# Fitting an antibody to a helical face of an acetyltransferase domain

An arginine stands out from a helix of our target, with the antibody's acidic and aromatic side chains gathered around it. The target is a GNAT acetyltransferase domain-containing protein from Prosthecobacter debontii, and the binder is an antibody Fv.

Target sequence: MEALECLLEYGFDTLGLHRVIAITSDQNHAAASLFRRLGFRQEAHHIEHRWYKSSWESEFVFALLKREWELRSQKEA

Starting design: VH: QVQLQESGPGLVKPSETLSLTCTVSGGSVSNYDWSWIRQPPGKGLEWIGYILADVLSVYNPSLKSRVTISVDTAKNQFSLNLNSVTAADTAVYYCARENYREIPGGYFAFVLDVWGQGTPVTVSS VL: DIVMTQSPLSLPVTPGEPASMSCRSSQSLRISGGYSTLDWYLQKPGQSPQLLIYLASERFSGVSDRFSGSGSGTNFTLKISRVEAEDVGVYYCMQKDFKSKTFGPGTKVDIK

Modelled complex:
């Protein structure tokens, strides 16, 4: 959790990224839950998109914009 | 339909570890996130922490040094351990499912949508 | 730390009449999309808490339309349009983010 926050802070605040994406298997509940809690929007669900370990896997695509990150990280005192 | 049942000893001695288990039925413990909440006698609710499926735990900062939440996928259970208890830890302990709702714009909201019945724990000599 | 306050702490009500209670947070709970991360729970006597409203104004499935939530940022209101005897209990607001959840102290609703 804290490591991902640091990476997002570095990417948005230091590198000046506009947008970050995360792609995960739709079977990886913990990863999906983490991105949802951090405020990522789900932009796609790619059904049976990837051949992996003898089966077709579906994937979620999550995205977070700099302005969305800044709103969550800028709590008024 | 998911149902939750807390279990564990109702009496714990000071300085010992409080151990509680929540048994999940009607669903897999690996498919949802899980929370523990407590309520001291005559007082309000206090969130203890949650675990993301069986992987990552997040704890209330006031309890973080003493609390562990874990999952046993084989028994379809998740558990609470609270070390070094005092009388201040006397409370009813609830387990709850934390699940998400989809909202417009592709966002999500996590809510405590299913609760166990609660199990009272007294810390006393 | 986010501090949650509720008023009144005790709210005597008459069946059939409206009721209103407030919740306030020490920091803005606003997020993208125009939502605020504030939920309302009811704990009826002798029962576990149950979810009523999430994101300040979204009624949870199966919750009577007599309940409505409003507010944004730091000030929130829960209203009951016509109180029924089954509405007795303690109403908690809760702020949430990915790091923490904080309940308010509760508003105890009782029949006069």
């Amino acid at each position: 959790m804290e490591a991902l926050e640091c990476l997002l802070e570095y990417g948005f605040d230091t590198l000046g990224l506009h947008r970050v994406i995360a792609i995960t298997s739709d079977q990886n509940h913990a990863a999906a839950s983490l991105f949802r809690r951090l405020g990522f929007r789900q932009e796609a669900h790619h059904i049976e998109h990837r051949w992996y370990k003898s089966s077709w896997e579906s994937e979620f695509v999550f995205a977070l914009l700099k302005r969305e990150w800044e709103l969550r990280s800028q709590k008024e005192a | 339909q998911v149902q939750l049942q807390e279990s564990g000893p109702g009496l714990v001695k000071p300085s010992e570890t409080l151990s509680l288990t929540c048994t999940v039925s009607g669903g897999s413990v690996s498919n949802y996130d899980w929370s523990w909440i407590r309520q001291p006698p005559g007082k309000g609710l206090e969130w203890i922490g949650y675990i993301l499926a069986d992987v990552l735990s997040v704890y209330n900062p006031s309890l973080k040094s003493r609390v562990t939440i874990s999952v046993d996928t084989a028994k379809n259970q998740f558990s609470l351990n609270l070390n070094s208890v005092t009388a201040a830890d006397t409370a009813v302990y609830y387990c709850a499912r934390e699940n998400y709702r989809e909202i417009p714009g592709g966002y999500f909201a996590f809510v405590l949508d299913v609760w166990g019945q609660g199990t009272p724990v007294t810390v006393s000599s | 730390d986010i501090v949650m306050t509720q008023s009144p702490l005790s709210l005597p009500v008459t069946p059939g009449e409206p009721a209103s209670m407030s919740c306030r947070s020490s920091q803005s709970l606003r997020i993208s999309g125009g939502y605020s991360t504030l939920d309302w729970y009811l704990q009826k006597p002798g029962q576990s808490p149950q979810l009523l409203i999430y994101l300040a104004s979204e009624r949870f499935s199966g919750v009577s339309d007599r309940f409505s939530g409003s507010g944004s940022g730091t000030n929130f209101t829960l209203k009951i349009s016509r109180v029924e005897a089954e509405d007795v209990g303690v109403y908690y607001c809760m702020q949430k983010d990915f790091k923490s959840k904080t309940f308010g102290p509760g508003t105890k609703v009782d029949i006069k």

All structures and outcomes here are computed predictions, and none is measured. Numbering runs sequentially along each chain.

That arginine is target Arg37, which forms salt bridges with heavy-chain Asp33 and Glu98. Residues labelled heavy-chain or light-chain belong to the antibody. Each variant is made from, and compared with, the best design so far, called the template.

## 1. Heavy-chain 110

After swapping heavy-chain phenylalanine 110 to tyrosine, does predicted binding go down? No, it goes up.

In the third heavy-chain loop, phenylalanine rests against target Ser33, Arg36 and Arg37. Tyrosine keeps that packing and adds hydrogen bonds to Ser33 and Arg36, so its hydroxyl probably satisfies polar groups that a bare ring cannot. Light-chain Gln27 also gains contact with target Lys75. This variant becomes the template.

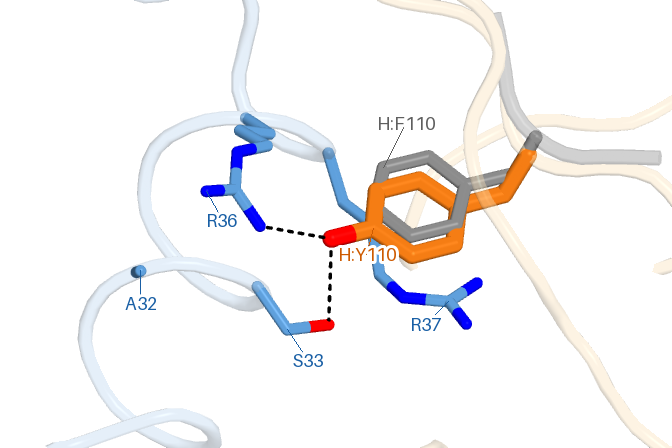
Heavy-chain phenylalanine 110 to tyrosine beside target Ser33, Arg36 and Arg37, with the old side chain gray, the new one orange and target residues blue. The close-ups each come from a single predicted structure, whose polar contacts are dashed; the description keeps to bonds found in a majority of the models.

## 2. Light-chain 27

Does the light-chain glutamine 27 to alanine variant lose affinity? No, predicted affinity is preserved.

Glutamine, in the first light-chain loop, lies against target Lys75, which alanine only grazes. That contact apparently contributes little. The template stays.

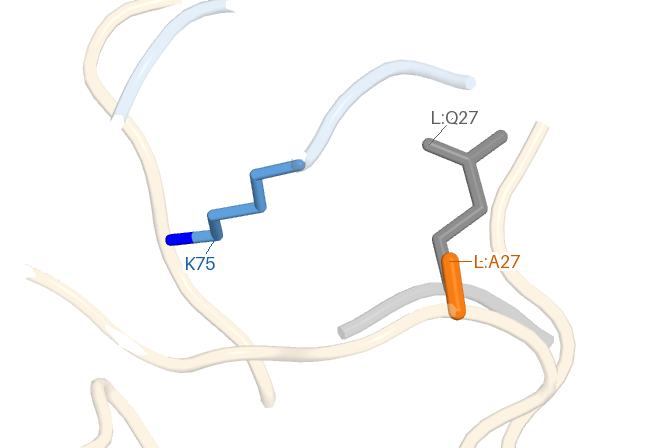
Light-chain glutamine 27 to alanine near target Lys75.

## 3. Heavy-chain 107 and 108

Do heavy-chain tyrosine 107 to threonine and phenylalanine 108 to tyrosine hurt or help? Together they hurt predicted binding.

Tyr107 packs against target Arg41 and hydrogen-bonds to Glu68, while the shorter threonine holds no lasting contact. The new Tyr108 stays on target Arg36 and bonds to the backbone of Gln42, but heavy-chain Gly106 loses its own backbone bond to that residue. Either swap could be responsible, and neither is kept.

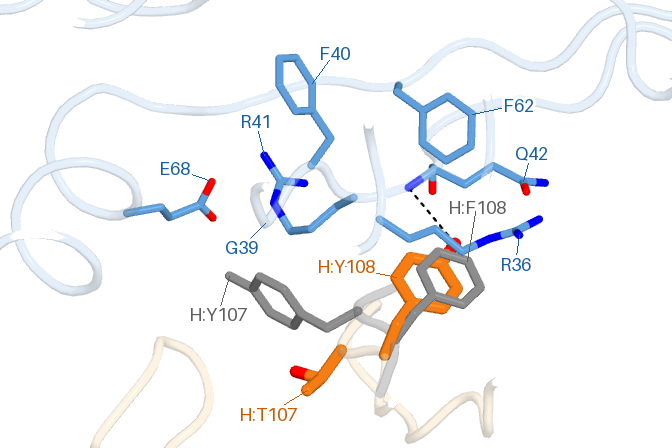
Heavy-chain tyrosine 107 to threonine and phenylalanine 108 to tyrosine, with target Arg36, Arg41, Gln42 and Glu68.

## 4. Heavy-chain 107

Is the heavy-chain tyrosine 107 to histidine variant predicted to be the better binder? No, it is predicted to be comparable.

Histidine keeps a flat ring against target Arg41 but gives up the hydrogen bond to Glu68, suggesting that this bond is dispensable. The template keeps tyrosine.

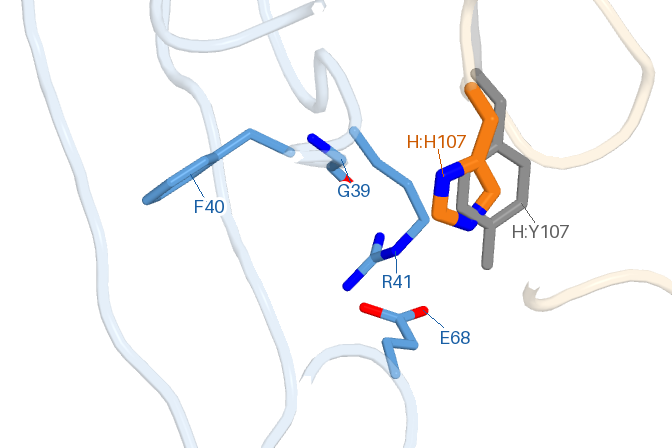
Heavy-chain tyrosine 107 to histidine near target Arg41 and Glu68.

## 5. Light-chain 30 and 31

With light-chain arginine 30 to valine and isoleucine 31 to asparagine, does predicted binding fall? No, it rises.

Arg30 grazes target Leu71, and Ile31 packs against target Arg72. Both replacements merely brush those residues, but neighbouring light-chain Ser32 gains a hydrogen bond to the backbone of target Gly39. The loop may settle better, and removing a positive charge near Arg72 may help, though neither swap can be credited alone. Both enter the template.

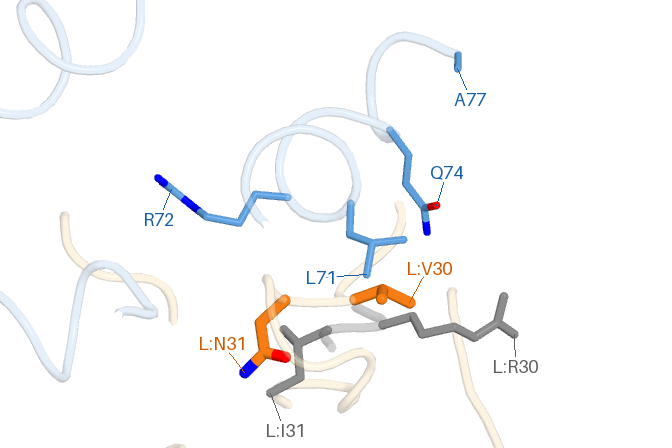
Light-chain arginine 30 to valine and isoleucine 31 to asparagine near target Leu71 and Arg72.

## 6. Heavy-chain 108 and light-chain 31

Does combining heavy-chain phenylalanine 108 to tyrosine with light-chain asparagine 31 to isoleucine cost affinity? Yes, the predicted loss is large.

Tyr108 keeps target Arg36 but leaves Gln42, and Ile31 only brushes target Lys75. Hydrogen bonds to the target's backbone also disappear, from heavy-chain Gly106 to Gln42 and from light-chain Ser32 to Gly39. Both variants carrying Tyr108 lose the Gly106 bond, hinting that the added hydroxyl disturbs this loop. The pair is dropped.

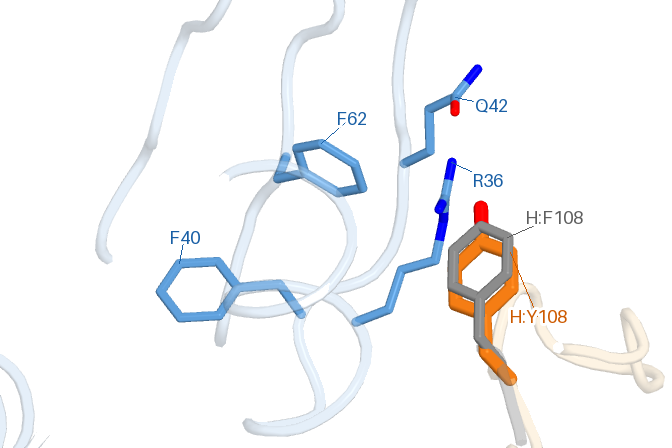
Heavy-chain phenylalanine 108 to tyrosine near target Arg36 and Gln42.

## 7. Heavy-chain 107 and light-chain 32

Do heavy-chain tyrosine 107 to tryptophan and light-chain serine 32 to asparagine hurt or help? They are predicted to hurt.

Tryptophan spreads onto target Gly39 and Phe40, keeping its packing on Arg41 and Glu68 but losing the hydrogen bond to Glu68. Asparagine retains serine's bond to the target's Gly39 backbone, adds one to Leu38 and reaches Arg72. The contacts do not readily explain the decline, although both larger residues meet Gly39 and may crowd it. The template stands.

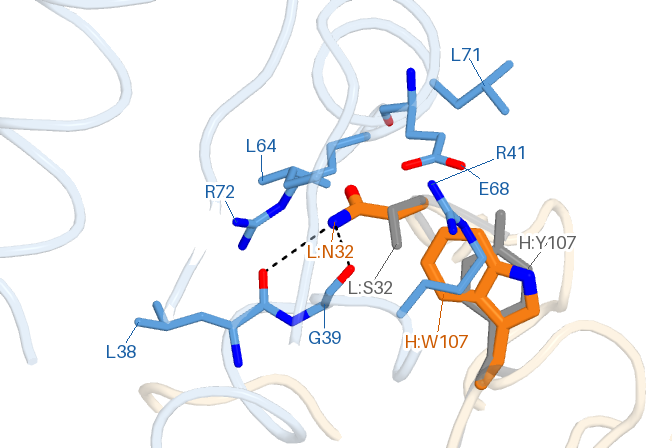
Heavy-chain tyrosine 107 to tryptophan and light-chain serine 32 to asparagine, around target Leu38, Gly39, Arg41 and Glu68.

## 8. Heavy-chain 50 and 107, light-chain 97

Do heavy-chain tyrosine 50 to histidine, heavy-chain tyrosine 107 to glycine and light-chain aspartate 97 to threonine make a better binder? No, the prediction is far worse.

The tyrosines pack against target Arg37 and Arg41 respectively, and their replacements hardly reach them. Position 97 loses its faint touch on target Lys75. Heavy-chain Tyr110 also loses its bond to target Ser33, as does light-chain Ser32 to target Gly39. Uncovering the arginines is a plausible cause, but the swaps cannot be separated. None is kept.

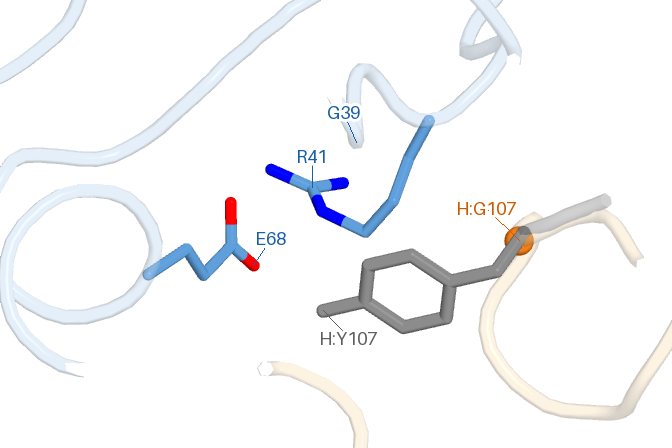
Heavy-chain tyrosine 107 to glycine near target Gly39, Arg41 and Glu68.

## 9. Heavy-chain 53 and light-chain 98

After heavy-chain alanine 53 to valine and light-chain phenylalanine 98 to valine, does predicted binding go down? Yes, it does.

Phe98, in the third light-chain loop, spans target Met1, Glu5, Arg37, Leu38 and Arg72, whereas valine holds only Met1 and Arg37. On the heavy chain, Val53 sits more loosely on target Ala30 than alanine does, and Leu52 loses that contact. Thinner packing at either spot could explain the result. The template is unchanged.

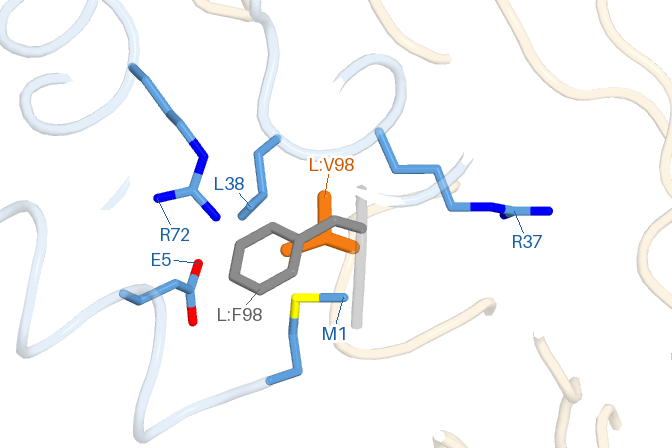
Light-chain phenylalanine 98 to valine among target Met1, Glu5, Arg37, Leu38 and Arg72.

## 10. Heavy-chain 58, light-chain 98 and 101

Is affinity lost with heavy-chain valine 58 to serine, light-chain phenylalanine 98 to isoleucine and light-chain lysine 101 to glutamine? No, predicted affinity increases.

Lys101 holds a positive charge close to target Arg37. Neutral glutamine should relieve that repulsion, and heavy-chain Glu98 now packs against the arginine. Ile98 gives up target Glu5 and Arg72 but, unlike valine, keeps Leu38 along with Met1 and Arg37. Ser58 touches target Met1 as its predecessor does. Charge relief is an attractive explanation, though it is not tested alone. All three swaps join the template.

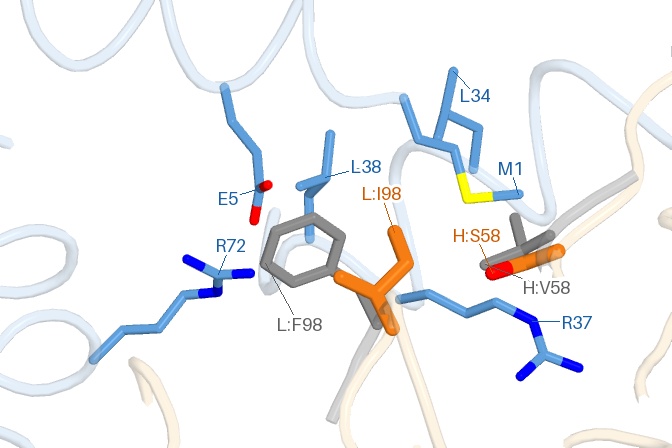
Light-chain phenylalanine 98 to isoleucine and heavy-chain valine 58 to serine, near target Met1, Arg37 and Leu38.

## 11. Heavy-chain 31

Does heavy-chain asparagine 31 to arginine hurt or help? Neither, by prediction.

Asparagine, in the first heavy-chain loop, both packs against and hydrogen-bonds to target His29. Arginine keeps only the packing, so the bond seems to matter little. The template retains asparagine.

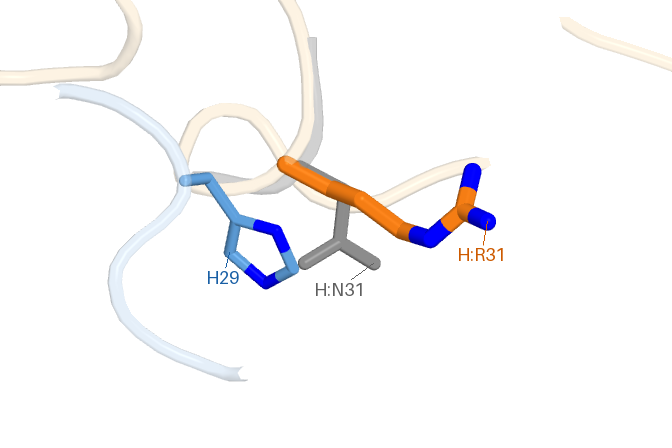
Heavy-chain asparagine 31 to arginine beside target His29.

## 12. Heavy-chain 31, 57 and 104

Do heavy-chain asparagine 31 to arginine, serine 57 to threonine and proline 104 to glutamate give a better binder? No, the prediction is comparable.

Arg31 again trades away the bond to target His29 while staying against it. Position 57 skims target Met1 with either residue, and position 104 makes no stable contact, leaving the new charge without a partner. Nothing is carried forward.

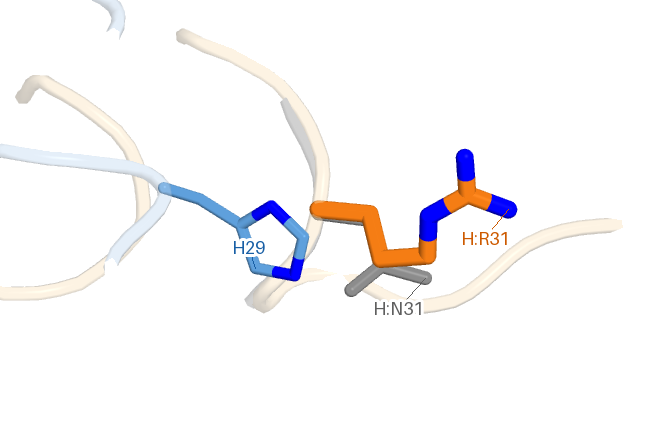
Heavy-chain asparagine 31 to arginine, one of this variant's swaps, with target His29.

## 13. Heavy-chain 31 and 57

With just heavy-chain asparagine 31 to arginine and serine 57 to threonine, does predicted binding drop? No, it stays level.

Arg31 still rests on target His29, and Thr57 still skims target Met1. The matching outcome suggests that glutamate at 104 makes little difference. The template remains.

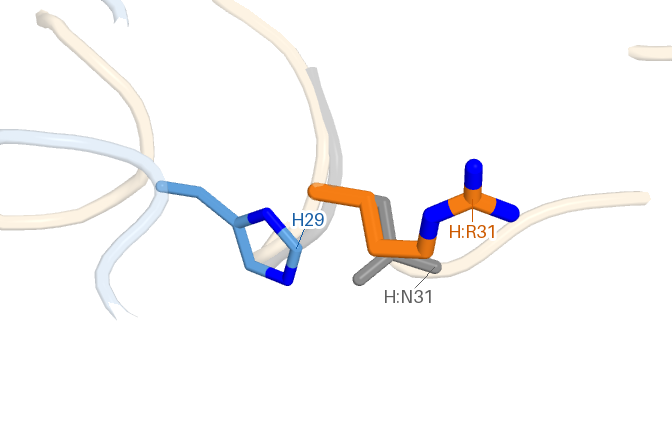
Heavy-chain asparagine 31 to arginine next to target His29.

## 14. Light-chain 32

Does the light-chain serine 32 to tyrosine variant lose affinity? Yes, predicted affinity is lost.

Serine bonds to the backbone of target Gly39 and packs against Gly39 and Glu68. Tyrosine instead reaches target Leu8, Leu38, Phe40, Leu64, Trp69 and Arg72, with a backbone bond to Leu38. Meanwhile heavy-chain Asn31 stops packing on target His29, and heavy-chain Tyr110 loses its bond to target Ser33. The ring seems to find room only by shifting the antibody, so a wider contact need not mean a better fit. Serine stays.

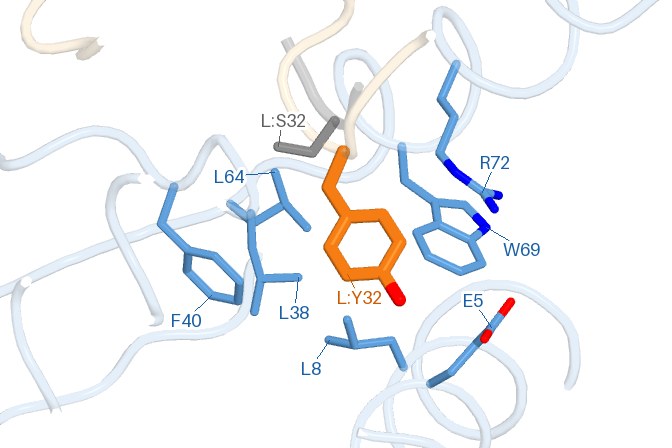
Light-chain serine 32 to tyrosine, with the old binder laid onto the new pose, among target Leu8, Leu38, Phe40, Leu64 and Trp69.

## 15. Heavy-chain 57

Does heavy-chain serine 57 to threonine alone hurt or help? Neither, as predicted binding holds steady.

Both residues only skim target Met1, so the extra methyl group probably has little to fill. Heavy-chain Asn31 loses its packing on target His29 without evident cost. The swap is not adopted.

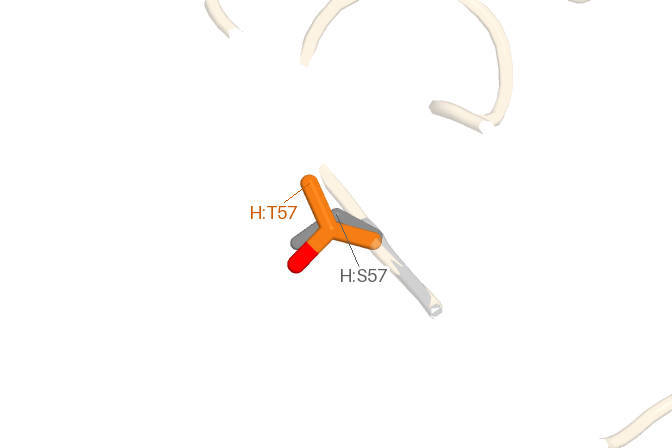
Heavy-chain serine 57 to threonine, with no target residue close enough to be drawn.

## 16. Light-chain 32 and 34

Is the variant with light-chain serine 32 to tryptophan and glycine 34 to phenylalanine predicted to bind better? No, it is predicted to bind worse.

Tryptophan touches target Gly39 but loses serine's hydrogen bond there and its packing on Glu68. Gly34 brushes target Leu71, while phenylalanine finds no steady partner. Every larger residue tried at 32 appears in a poorer variant, suggesting limited room, though only tyrosine is tested alone. Both swaps are set aside.

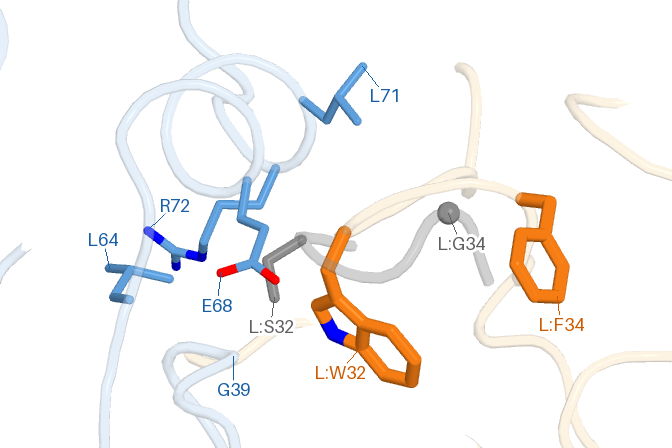
Light-chain serine 32 to tryptophan and glycine 34 to phenylalanine, near target Gly39, Glu68 and Leu71.

## 17. Heavy-chain 52

After heavy-chain leucine 52 to glutamine, does predicted binding go down? Yes, it goes down.

Leucine, in the second heavy-chain loop, nestles among target Met1, Ala30, Leu34 and Arg37. Glutamine exchanges that packing for a hydrogen bond to target Ser33, while heavy-chain Tyr110 loses its bond to the same serine. This largely hydrophobic patch appears to prefer a nonpolar partner, and the template keeps leucine.

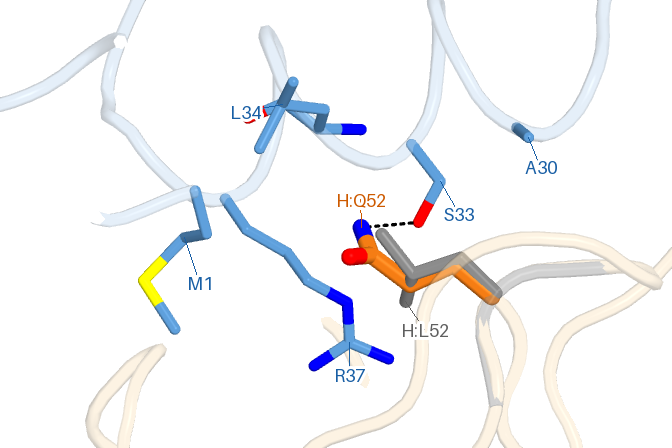
Heavy-chain leucine 52 to glutamine among target Met1, Ala30, Ser33, Leu34 and Arg37.

## What this target wants

The best design is variant 10, which carries heavy-chain Ser58 and Tyr110 with light-chain Val30, Asn31, Ile98 and Gln101. It is predicted to bind far better than the start, with moderate confidence in the modelled interface.

Final design: VH: QVQLQESGPGLVKPSETLSLTCTVSGGSVSNYDWSWIRQPPGKGLEWIGYILADVLSSYNPSLKSRVTISVDTAKNQFSLNLNSVTAADTAVYYCARENYREIPGGYFAYVLDVWGQGTPVTVSS VL: DIVMTQSPLSLPVTPGEPASMSCRSSQSLVNSGGYSTLDWYLQKPGQSPQLLIYLASERFSGVSDRFSGSGSGTNFTLKISRVEAEDVGVYYCMQKDIKSQTFGPGTKVDIK

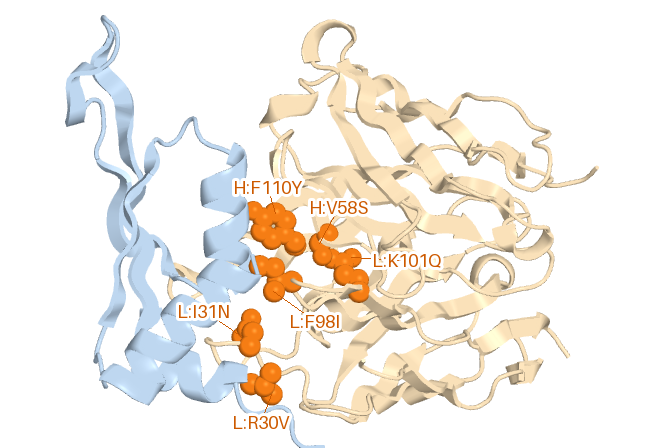
The whole final complex, with the target pale blue, the binder pale orange and side chains that differ from the start as orange spheres.

The predictions favor surrounding target Arg37 with acids at heavy-chain 33 and 98, rings at heavy-chain 50 and 110, and a neutral residue at light-chain 101. The clearest single gain is tyrosine at 110, which both packs and hydrogen-bonds along the helix.

On the target's hydrophobic patch, they favor leucine at heavy-chain 52 and a nonpolar residue at light-chain 98 that reaches target Leu38. Beside target Arg41 and Gln42, they favor tyrosine or histidine at heavy-chain 107, phenylalanine at 108 and an intact backbone bond from Gly106. Near target Gly39, they favor a small serine at light-chain 32, preceded by Val30 and Asn31.

The changes to avoid, by these predictions, are bulk at light-chain 32, polarity at heavy-chain 52 and, less certainly, stripping rings from the target's arginines or placing a positive charge beside Arg37. The swaps tried at light-chain 27 and heavy-chain 31, 57 and 104 make little predicted difference.